Reading the interface between a minibinder and ribonuclease VapC15

Our starting design is a helical minibinder of 73 residues, and it lies against the bacterial ribonuclease VapC15 mainly by way of its second helix. Nothing here is measured in a lab: the structures and the verdict on each mutant both come from computational prediction.

Target: MSGILVDTCVWSVSLRGNSEAETFAAQQLARLVDDNQVKIIGAIRQELLSGYTDKSRYEALRQKLKHFPNEPVIDSDYEAAAEYSNFCRSKGIQGSHTDFLICAVAIRAEFKIYTTDKDYDHYAKHLPIMLFEKT

Starting design: SVEAEVRAEYEALMREIEANPEGVTGRAIFIAFLFVDPLRNREAQRGESSAELRAIRARVQEVSDAKARRDAQ

Co-folded model of the target and the binder:
């Protein structure tokens, strides 16, 4: 059963829900959660929690995310992420360290990546990632 | 509208939760928050605050707290 690695931006907009588009994102995420397909890694959890300086809001988010244990990130993921970053850069494509770690985990674990970051369309031209398409 | 669809979905989910609150999963609780919180935020943007959504949010919180206590045992 393939999982879907959900990028920080998707978590953020889904949890915020401040617009019709973000409410739709919440609906989509809910379907994936109901189907037990949602995956998260520690780097994504860290990014989400680091956005909350208010301790009460931080704790509320931490409790909500408790239902999603981290997927393992292993040494070879970090090494693959570096390789993918170097390869994409040789093609004129820039990305963050976190972007390529997400790609590495998704490739190894055969997860689709759910993101609103259009940079992933560029990565997909050169890396064997699979992007989740909204339905 | 998306808001109307989400409202219908949270109502269905809450009926399931209320039928068996002790059997509720963490996934169901997360989904309940994921539906009700955006609806409340959109109400607040309109200067509104329905007693219905406040009560449902409070009930979801009660269910969540009860599950956390059971899980800690």
């Amino acid at each position: 059963m393939s999982g879907i690695l959900v990028d920080t931006c998707v978590w953020s907009v889904s949890l915020r829900g401040n617009s019709e588009a973000e409410t739709f994102a919440a609906q989509q995420l809910a379907r994936l959660v109901d189907d037990n397909q949602v995956k998260i890694i520690g780097a994504i959890r860290q990014e989400l929690l680091s956005g909350y300086t208010d301790k009460s809001r931080y704790e509320a988010l931490r409790q909500k995310l408790k239902h999603f244990p981290n997927e393992p990130v292993i040494d070879s993921d970090y090494e693959a992420a570096a390789e993918y970053s170097n390869f994409c850069r040789s093609k004129g494509i820039q990305g963050s360290h976190t972007d390529f770690l997400i790609c590495a985990v998704a490739i190894r674990a055969e997860f689709k990546i759910y993101t609103t970051d259009k940079d992933y369309d560029h990565y997909a031209k050169h890396l064997p990632i699979m992007l989740f398409e909204k339905t | 509208s998306v808001e109307a669809e989400v409202r219908a979905e949270y109502e269905a989910l809450m009926r399931e939760i209320e039928a068996n609150p002790e059997g509720v999963t963490g996934r169901a609780i997360f989904i309940a928050f994921l539906f009700v919180d955006p609806l409340r935020n959109r109400e607040a943007q309109r200067g509104e605050s329905s007693a219905e959504l406040r009560a449902i949010r409070a009930r979801v919180q009660e269910v969540s707290d009860a599950k956390a206590r059971r899980d800690a045992q």

At one end of that helix, binder Arg27, Phe30, Ile31 and Leu34 cover a largely nonpolar patch that includes target Trp11, Leu15, Leu29, Ala30, Val33 and Phe68. Further along, binder Asp37 forms a salt bridge with target Lys64, and binder Pro38, Asn41, Arg42 and Gln45 follow the target from Arg16 to Ser19, a stretch that is mostly loop. The binder's first helix meets the target between Glu20 and Gln27. Each mutant makes one substitution in the best binder so far, the incumbent, and is compared with it.

What does F30L do to the binder's affinity for the target?

Result: It sharply lowers predicted affinity. Binder Phe30 nestles among target Trp11, Leu15, Leu29, Val33, Lys64 and Phe68, and with leucine there the binder cannot be placed reliably. Leucine is still hydrophobic, but it probably fills this pocket less well than a broad, flat ring.

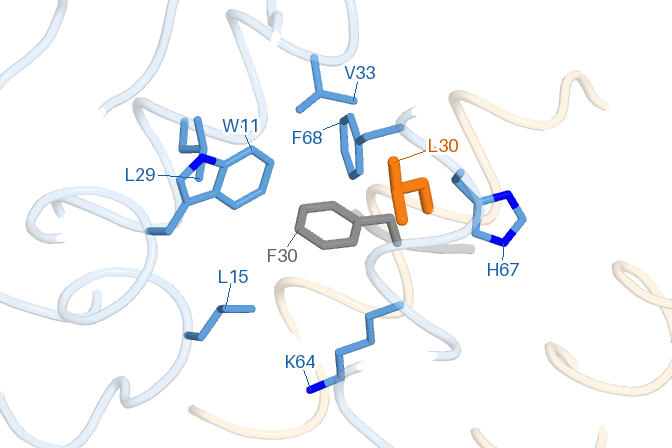
F30L, with the old side chain in gray, the new one in orange, and target residues including Trp11, Leu15 and Phe68 in blue. The close-ups each come from a single predicted structure, whose polar contacts are dashed; the text goes by what most predictions agree on, which may be fewer bonds.

Were the binder to carry F30Y, how would it fare relative to the incumbent?

Result: Likely far worse. The ring survives, yet no dependable binding mode emerges. Tyrosine's hydroxyl may crowd the pocket, or be buried there without a hydrogen-bonding partner.

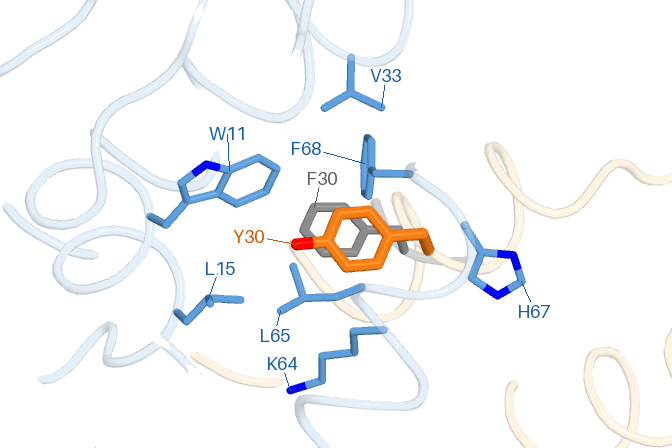
F30Y among target Trp11, Leu15, Leu65 and Phe68.

Good or bad for binding: R27L?

Result: Very bad, by prediction. Binder Arg27 rests on target Val33 and hydrogen-bonds to target Asn36. Leucine's side chain is shorter and cannot make that bond, a plausible cause, although the mutant's placement is too uncertain to confirm it.

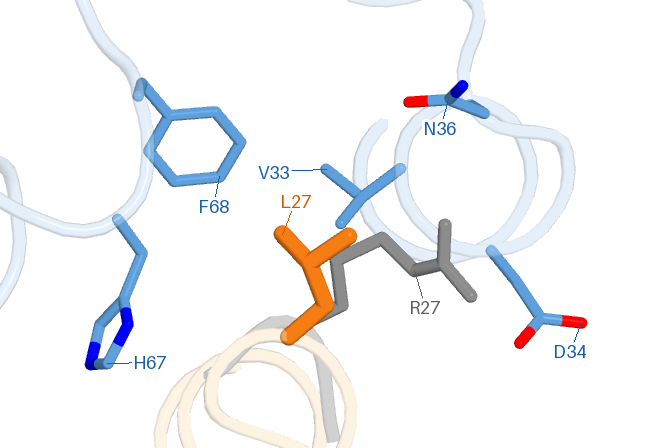
R27L beside target Val33, Asp34 and Asn36.

Is the R42A mutant better, worse or the same as the incumbent?

Result: It is predicted to be much worse. Binder Arg42, late in the second helix, leans on Ser19 in the target's loop. Alanine gives up both reach and charge, either of which may matter here, and the resulting complex is not trustworthy enough to read contacts from.

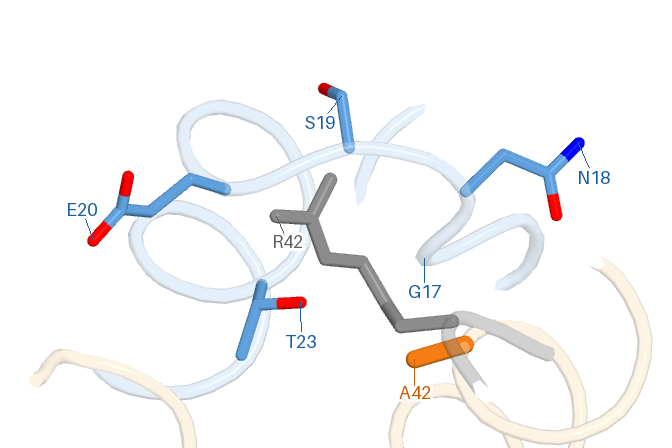
R42A with target Asn18, Ser19, Glu20 and Thr23.

How does R42L change affinity for the target?

Result: It lowers computed affinity, again leaving the binder's position in doubt. The penalty is milder than with alanine, which suggests that bulk near target Ser19 helps but cannot replace arginine's charged, hydrogen-bonding tip.

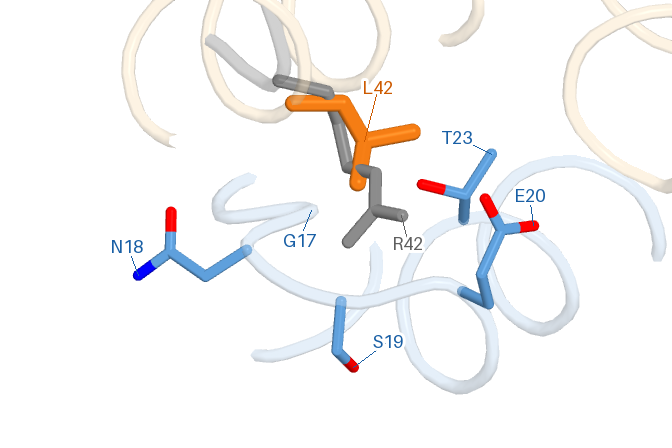
R42L with target Asn18, Ser19, Glu20 and Thr23.

What does G26L do to affinity?

Result: Predicted affinity falls steeply. Binder Gly26, early in the second helix, just grazes target His67. The mutant finds no convincing fit, perhaps because leucine needs room where glycine lets the two proteins approach closely.

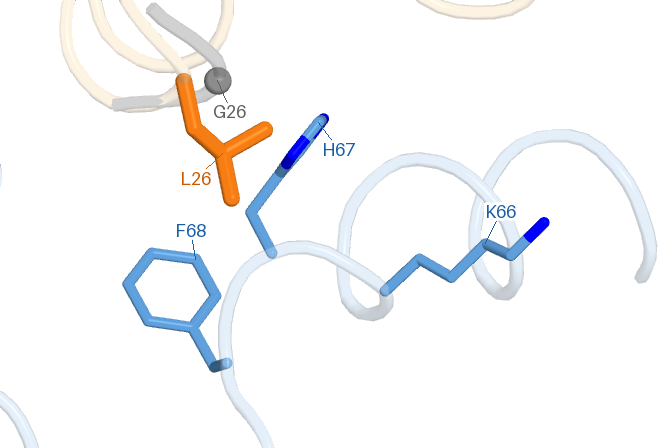
G26L laid onto the earlier design's pose, with target Lys66, His67 and Phe68.

With F30V, how would the binder compare with the incumbent?

Result: Likely far worse, with no clear seat on the target. Valine is probably too short to span the pocket between target Trp11 and Phe68, and its branch next to the backbone suits a helix poorly.

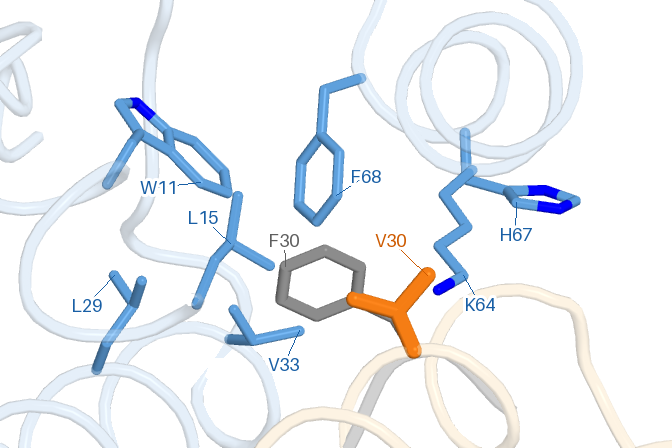
F30V among target Trp11, Leu29, Val33 and Phe68.

Is I31Y good or bad for binding?

Result: Bad, by a wide predicted margin. Binder Ile31 fits against Ala30, Val33 and Asp34 on a target helix. A long aromatic side chain may be too bulky where these helices meet, though where the mutant would sit is unclear.

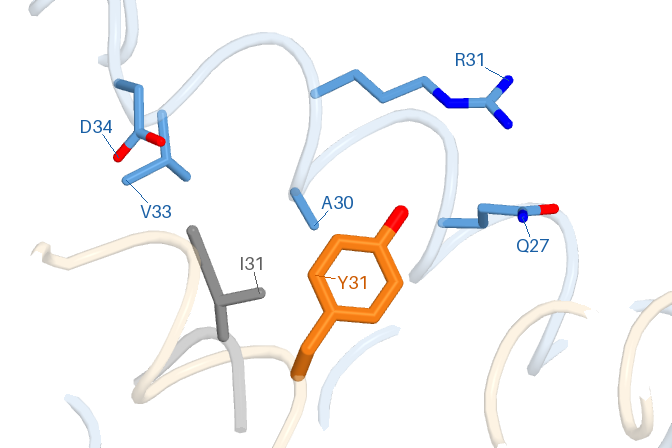
I31Y facing target Ala30, Val33 and Asp34.

Does the E16S mutant bind better than the incumbent, worse or the same?

Result: Better, according to the prediction, and it becomes the incumbent. Neither glutamate nor serine at this position in the binder's first helix keeps a lasting contact with the target. The substitution removes a negative charge, but the contacts do not explain the gain.

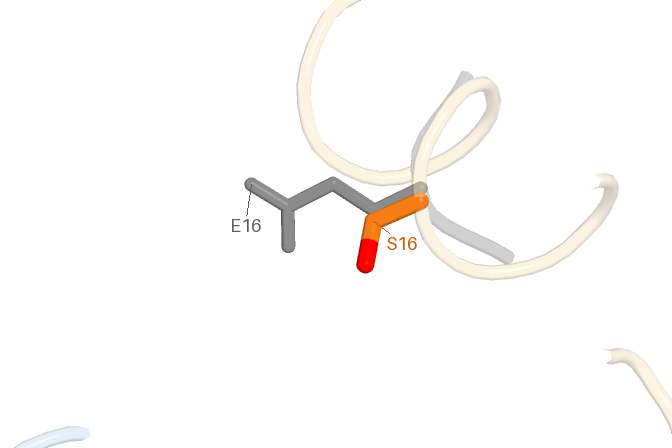
E16S, with no target residue near enough to draw.

How does G26A change affinity?

Result: It lowers predicted affinity. Alanine presses on target His67, which glycine only brushes, and binder Pro38 gains contact with target Thr23. Added contact, then, need not help. Together with the larger penalty for leucine, this suggests there is little space at position 26.

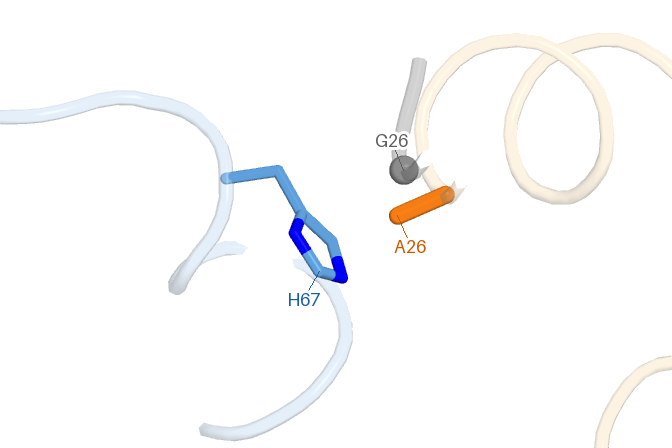
G26A next to target His67.

What does P38T do to the binder's affinity?

Result: It greatly raises predicted affinity, and P38T joins E16S in the incumbent. Binder Pro38 lies against target Gly17, whereas threonine settles on target Thr23. Proline lacks the backbone amide hydrogen that a helix uses, so replacing it may let the second helix sit more comfortably. The gain comes even though binder Leu34 leaves target Ser14 and binder Gln45 loses its hydrogen bond to the backbone of target Asn18.

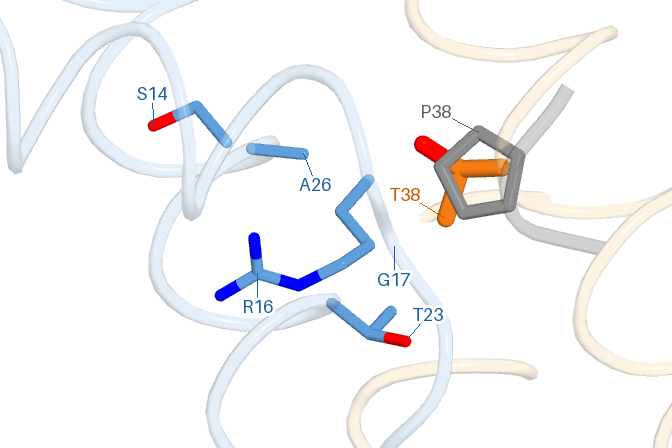
P38T with target Gly17, Thr23 and Ala26.

Were the binder to carry Q45N, how would it fare?

Result: Likely on par with the incumbent, which stays. Binder Gln45 rests against target Asn18, and the shorter asparagine hydrogen-bonds to that residue's backbone. Binder Thr38, Asn41 and Arg42 add contacts with the target's loop, while binder Val6 parts from target Thr23. The rearrangement appears to be an even trade.

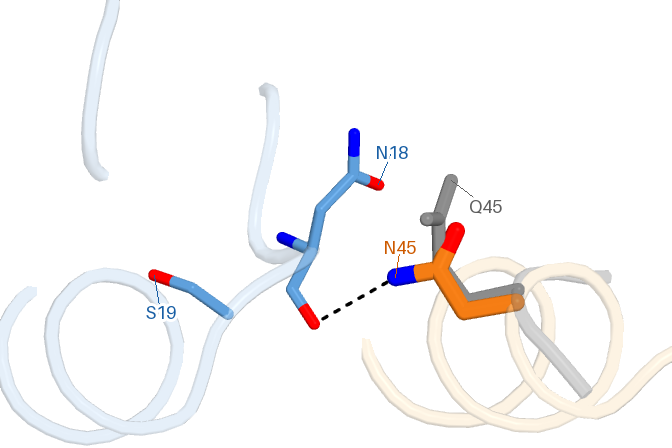
Q45N beside target Asn18 and Ser19.

Good or bad for binding: Y10L?

Result: Good, as computed, so the incumbent now carries Y10L as well. Neither side chain at this first-helix position steadily touches the target. Elsewhere, binder Phe35 gains contact with target Gln27, and binder Val6 loses target Thr23. Leucine may adjust how the binder's helices fit together, but the contacts leave the cause open.

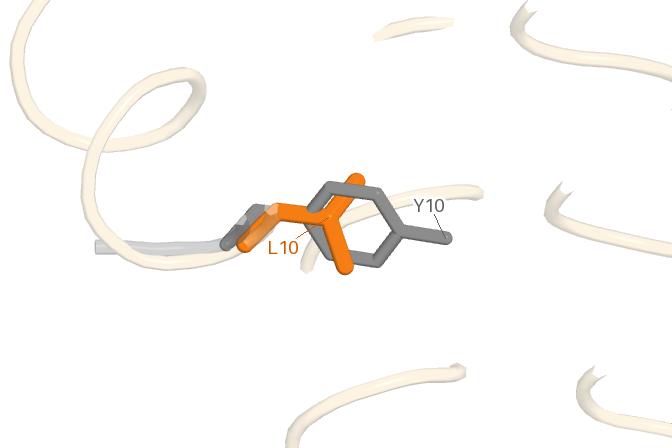
Y10L, with no target residue close enough to show.

Is the F30T mutant better, worse or the same as the incumbent?

Result: Far worse in predicted binding. Threonine touches target His67 and Phe68 but gives up the ring's contacts with target Trp11, Leu29, Val33 and Lys64. Binder Phe33, Leu34 and Phe35 also lose target Lys64, Leu15 and Gln27, respectively. A small polar residue seems to leave the pocket unfilled and loosen its neighbours' hold.

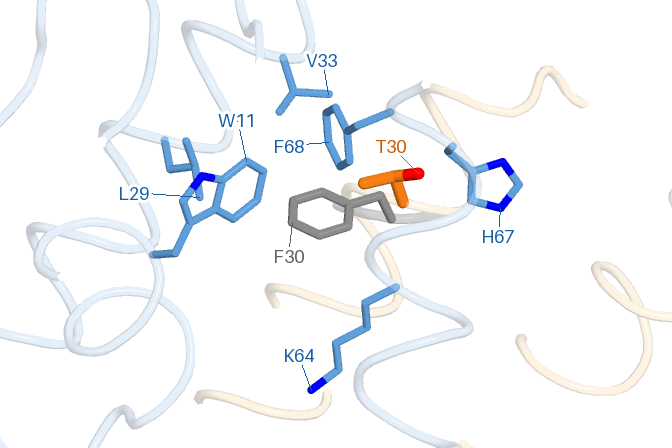
F30T among target Trp11, Val33, His67 and Phe68.

How does S1P change affinity for the target?

Result: Predicted affinity is essentially unchanged, and serine stays. At the binder's very tip, Ser1 only skims target Glu20, and proline makes no persistent contact. Binder Val2 loses its backbone hydrogen bond to target Glu20 but reaches target Gln27, and binder Phe30 regains target Leu15. These shifts may cancel.

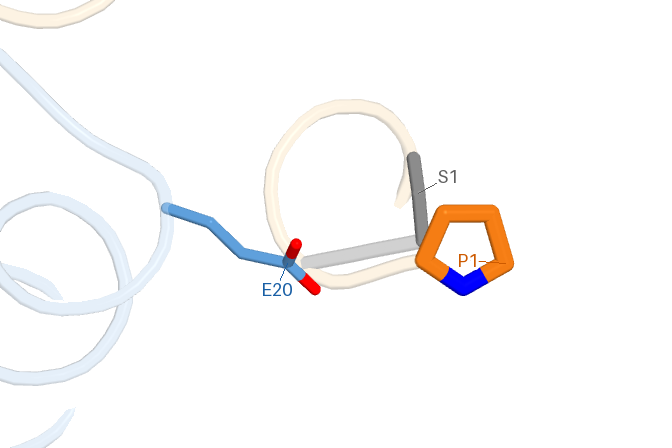
S1P near target Glu20.

What does E9S do to affinity?

Result: Nothing meaningful; modelled affinity holds steady and the incumbent remains. Binder Glu9 hydrogen-bonds to target Gln27 and forms a salt bridge with target Arg31. Serine does neither, and binder Phe35 also slips off target Gln27. Polar pairs at an interface's edge compete with water, which may be why these are dispensable.

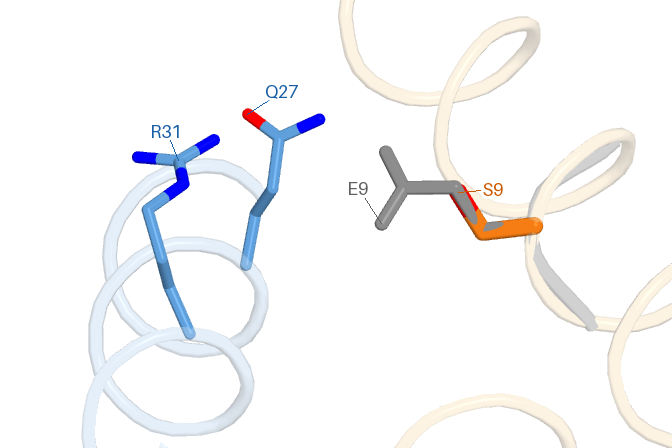
E9S with target Gln27 and Arg31.

How would a binder carrying L34M fare relative to the incumbent?

Result: Likely about the same, so leucine is kept. Binder Leu34 lies against target Leu15, Ala26 and Ala30. Methionine keeps these and adds target Leu29, while binder Val6 and Phe30 recover target Thr23 and Leu15, respectively. Either nonpolar side chain seems to cover this patch adequately.

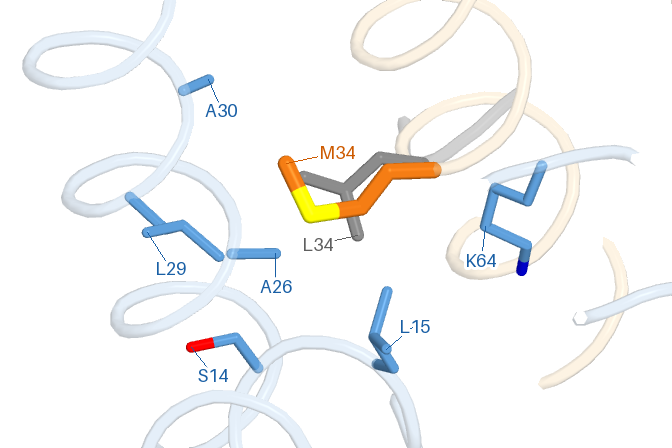
L34M against target Leu15, Ala26, Leu29 and Ala30.

Is F35E good or bad for binding?

Result: Predicted to be bad, and it is not kept. Binder Phe35 covers target Gln27 and Ala30, whereas glutamate scarcely reaches that alanine. Binder Val2 loses its hold on target Glu20, and new contacts elsewhere, such as binder Leu34 with target Leu29, do not compensate. A charged group is probably a poor match for this small nonpolar surface.

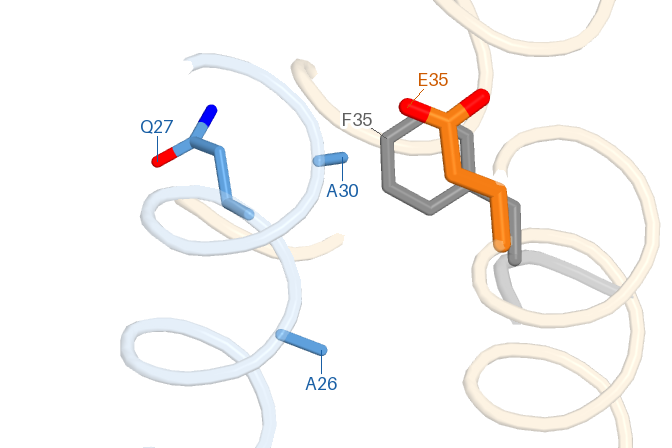
F35E facing target Ala26, Gln27 and Ala30.

The best design of the series carries Y10L, E16S and P38T. It is predicted to bind far better than the starting design, and its interface is modelled with confidence.

Final design: SVEAEVRAELEALMRSIEANPEGVTGRAIFIAFLFVDTLRNREAQRGESSAELRAIRARVQEVSDAKARRDAQ

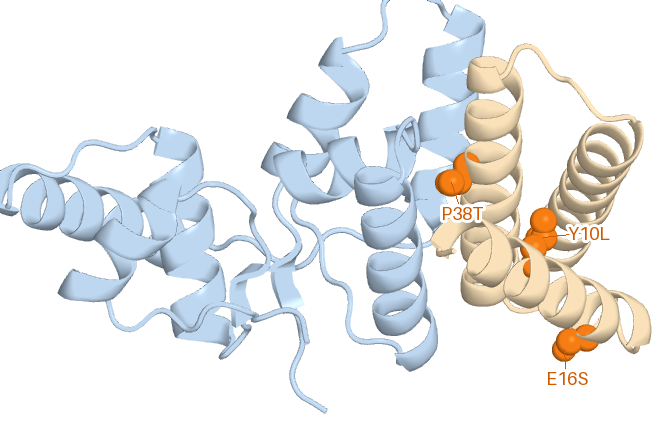
The whole final complex, with the target in pale blue, the binder in pale orange and the side chains that differ from the start as orange spheres.

So what does this target want from a binder? The predictions favor a helix that sets phenylalanine at position 30 into the pocket lined by target Trp11, Leu29, Val33 and Phe68. Around it they favor nonpolar binder residues: Ile31, leucine or methionine at 34, and Phe35. They prefer glycine at 26, threonine over proline at 38, and arginine at both 27 and 42. In the final complex, binder Arg42 forms a salt bridge with target Glu20 and a hydrogen bond with target Thr23. Away from direct contact, binder Leu10 and Ser16 are favored for reasons that remain unclear, while positions 1, 9 and 45 tolerate the substitutions tried. The predictions argue against shrinking or hydroxylating the ring at 30, adding bulk at 26 or 31, putting a negative charge at 35, and trading either arginine for a shorter nonpolar side chain.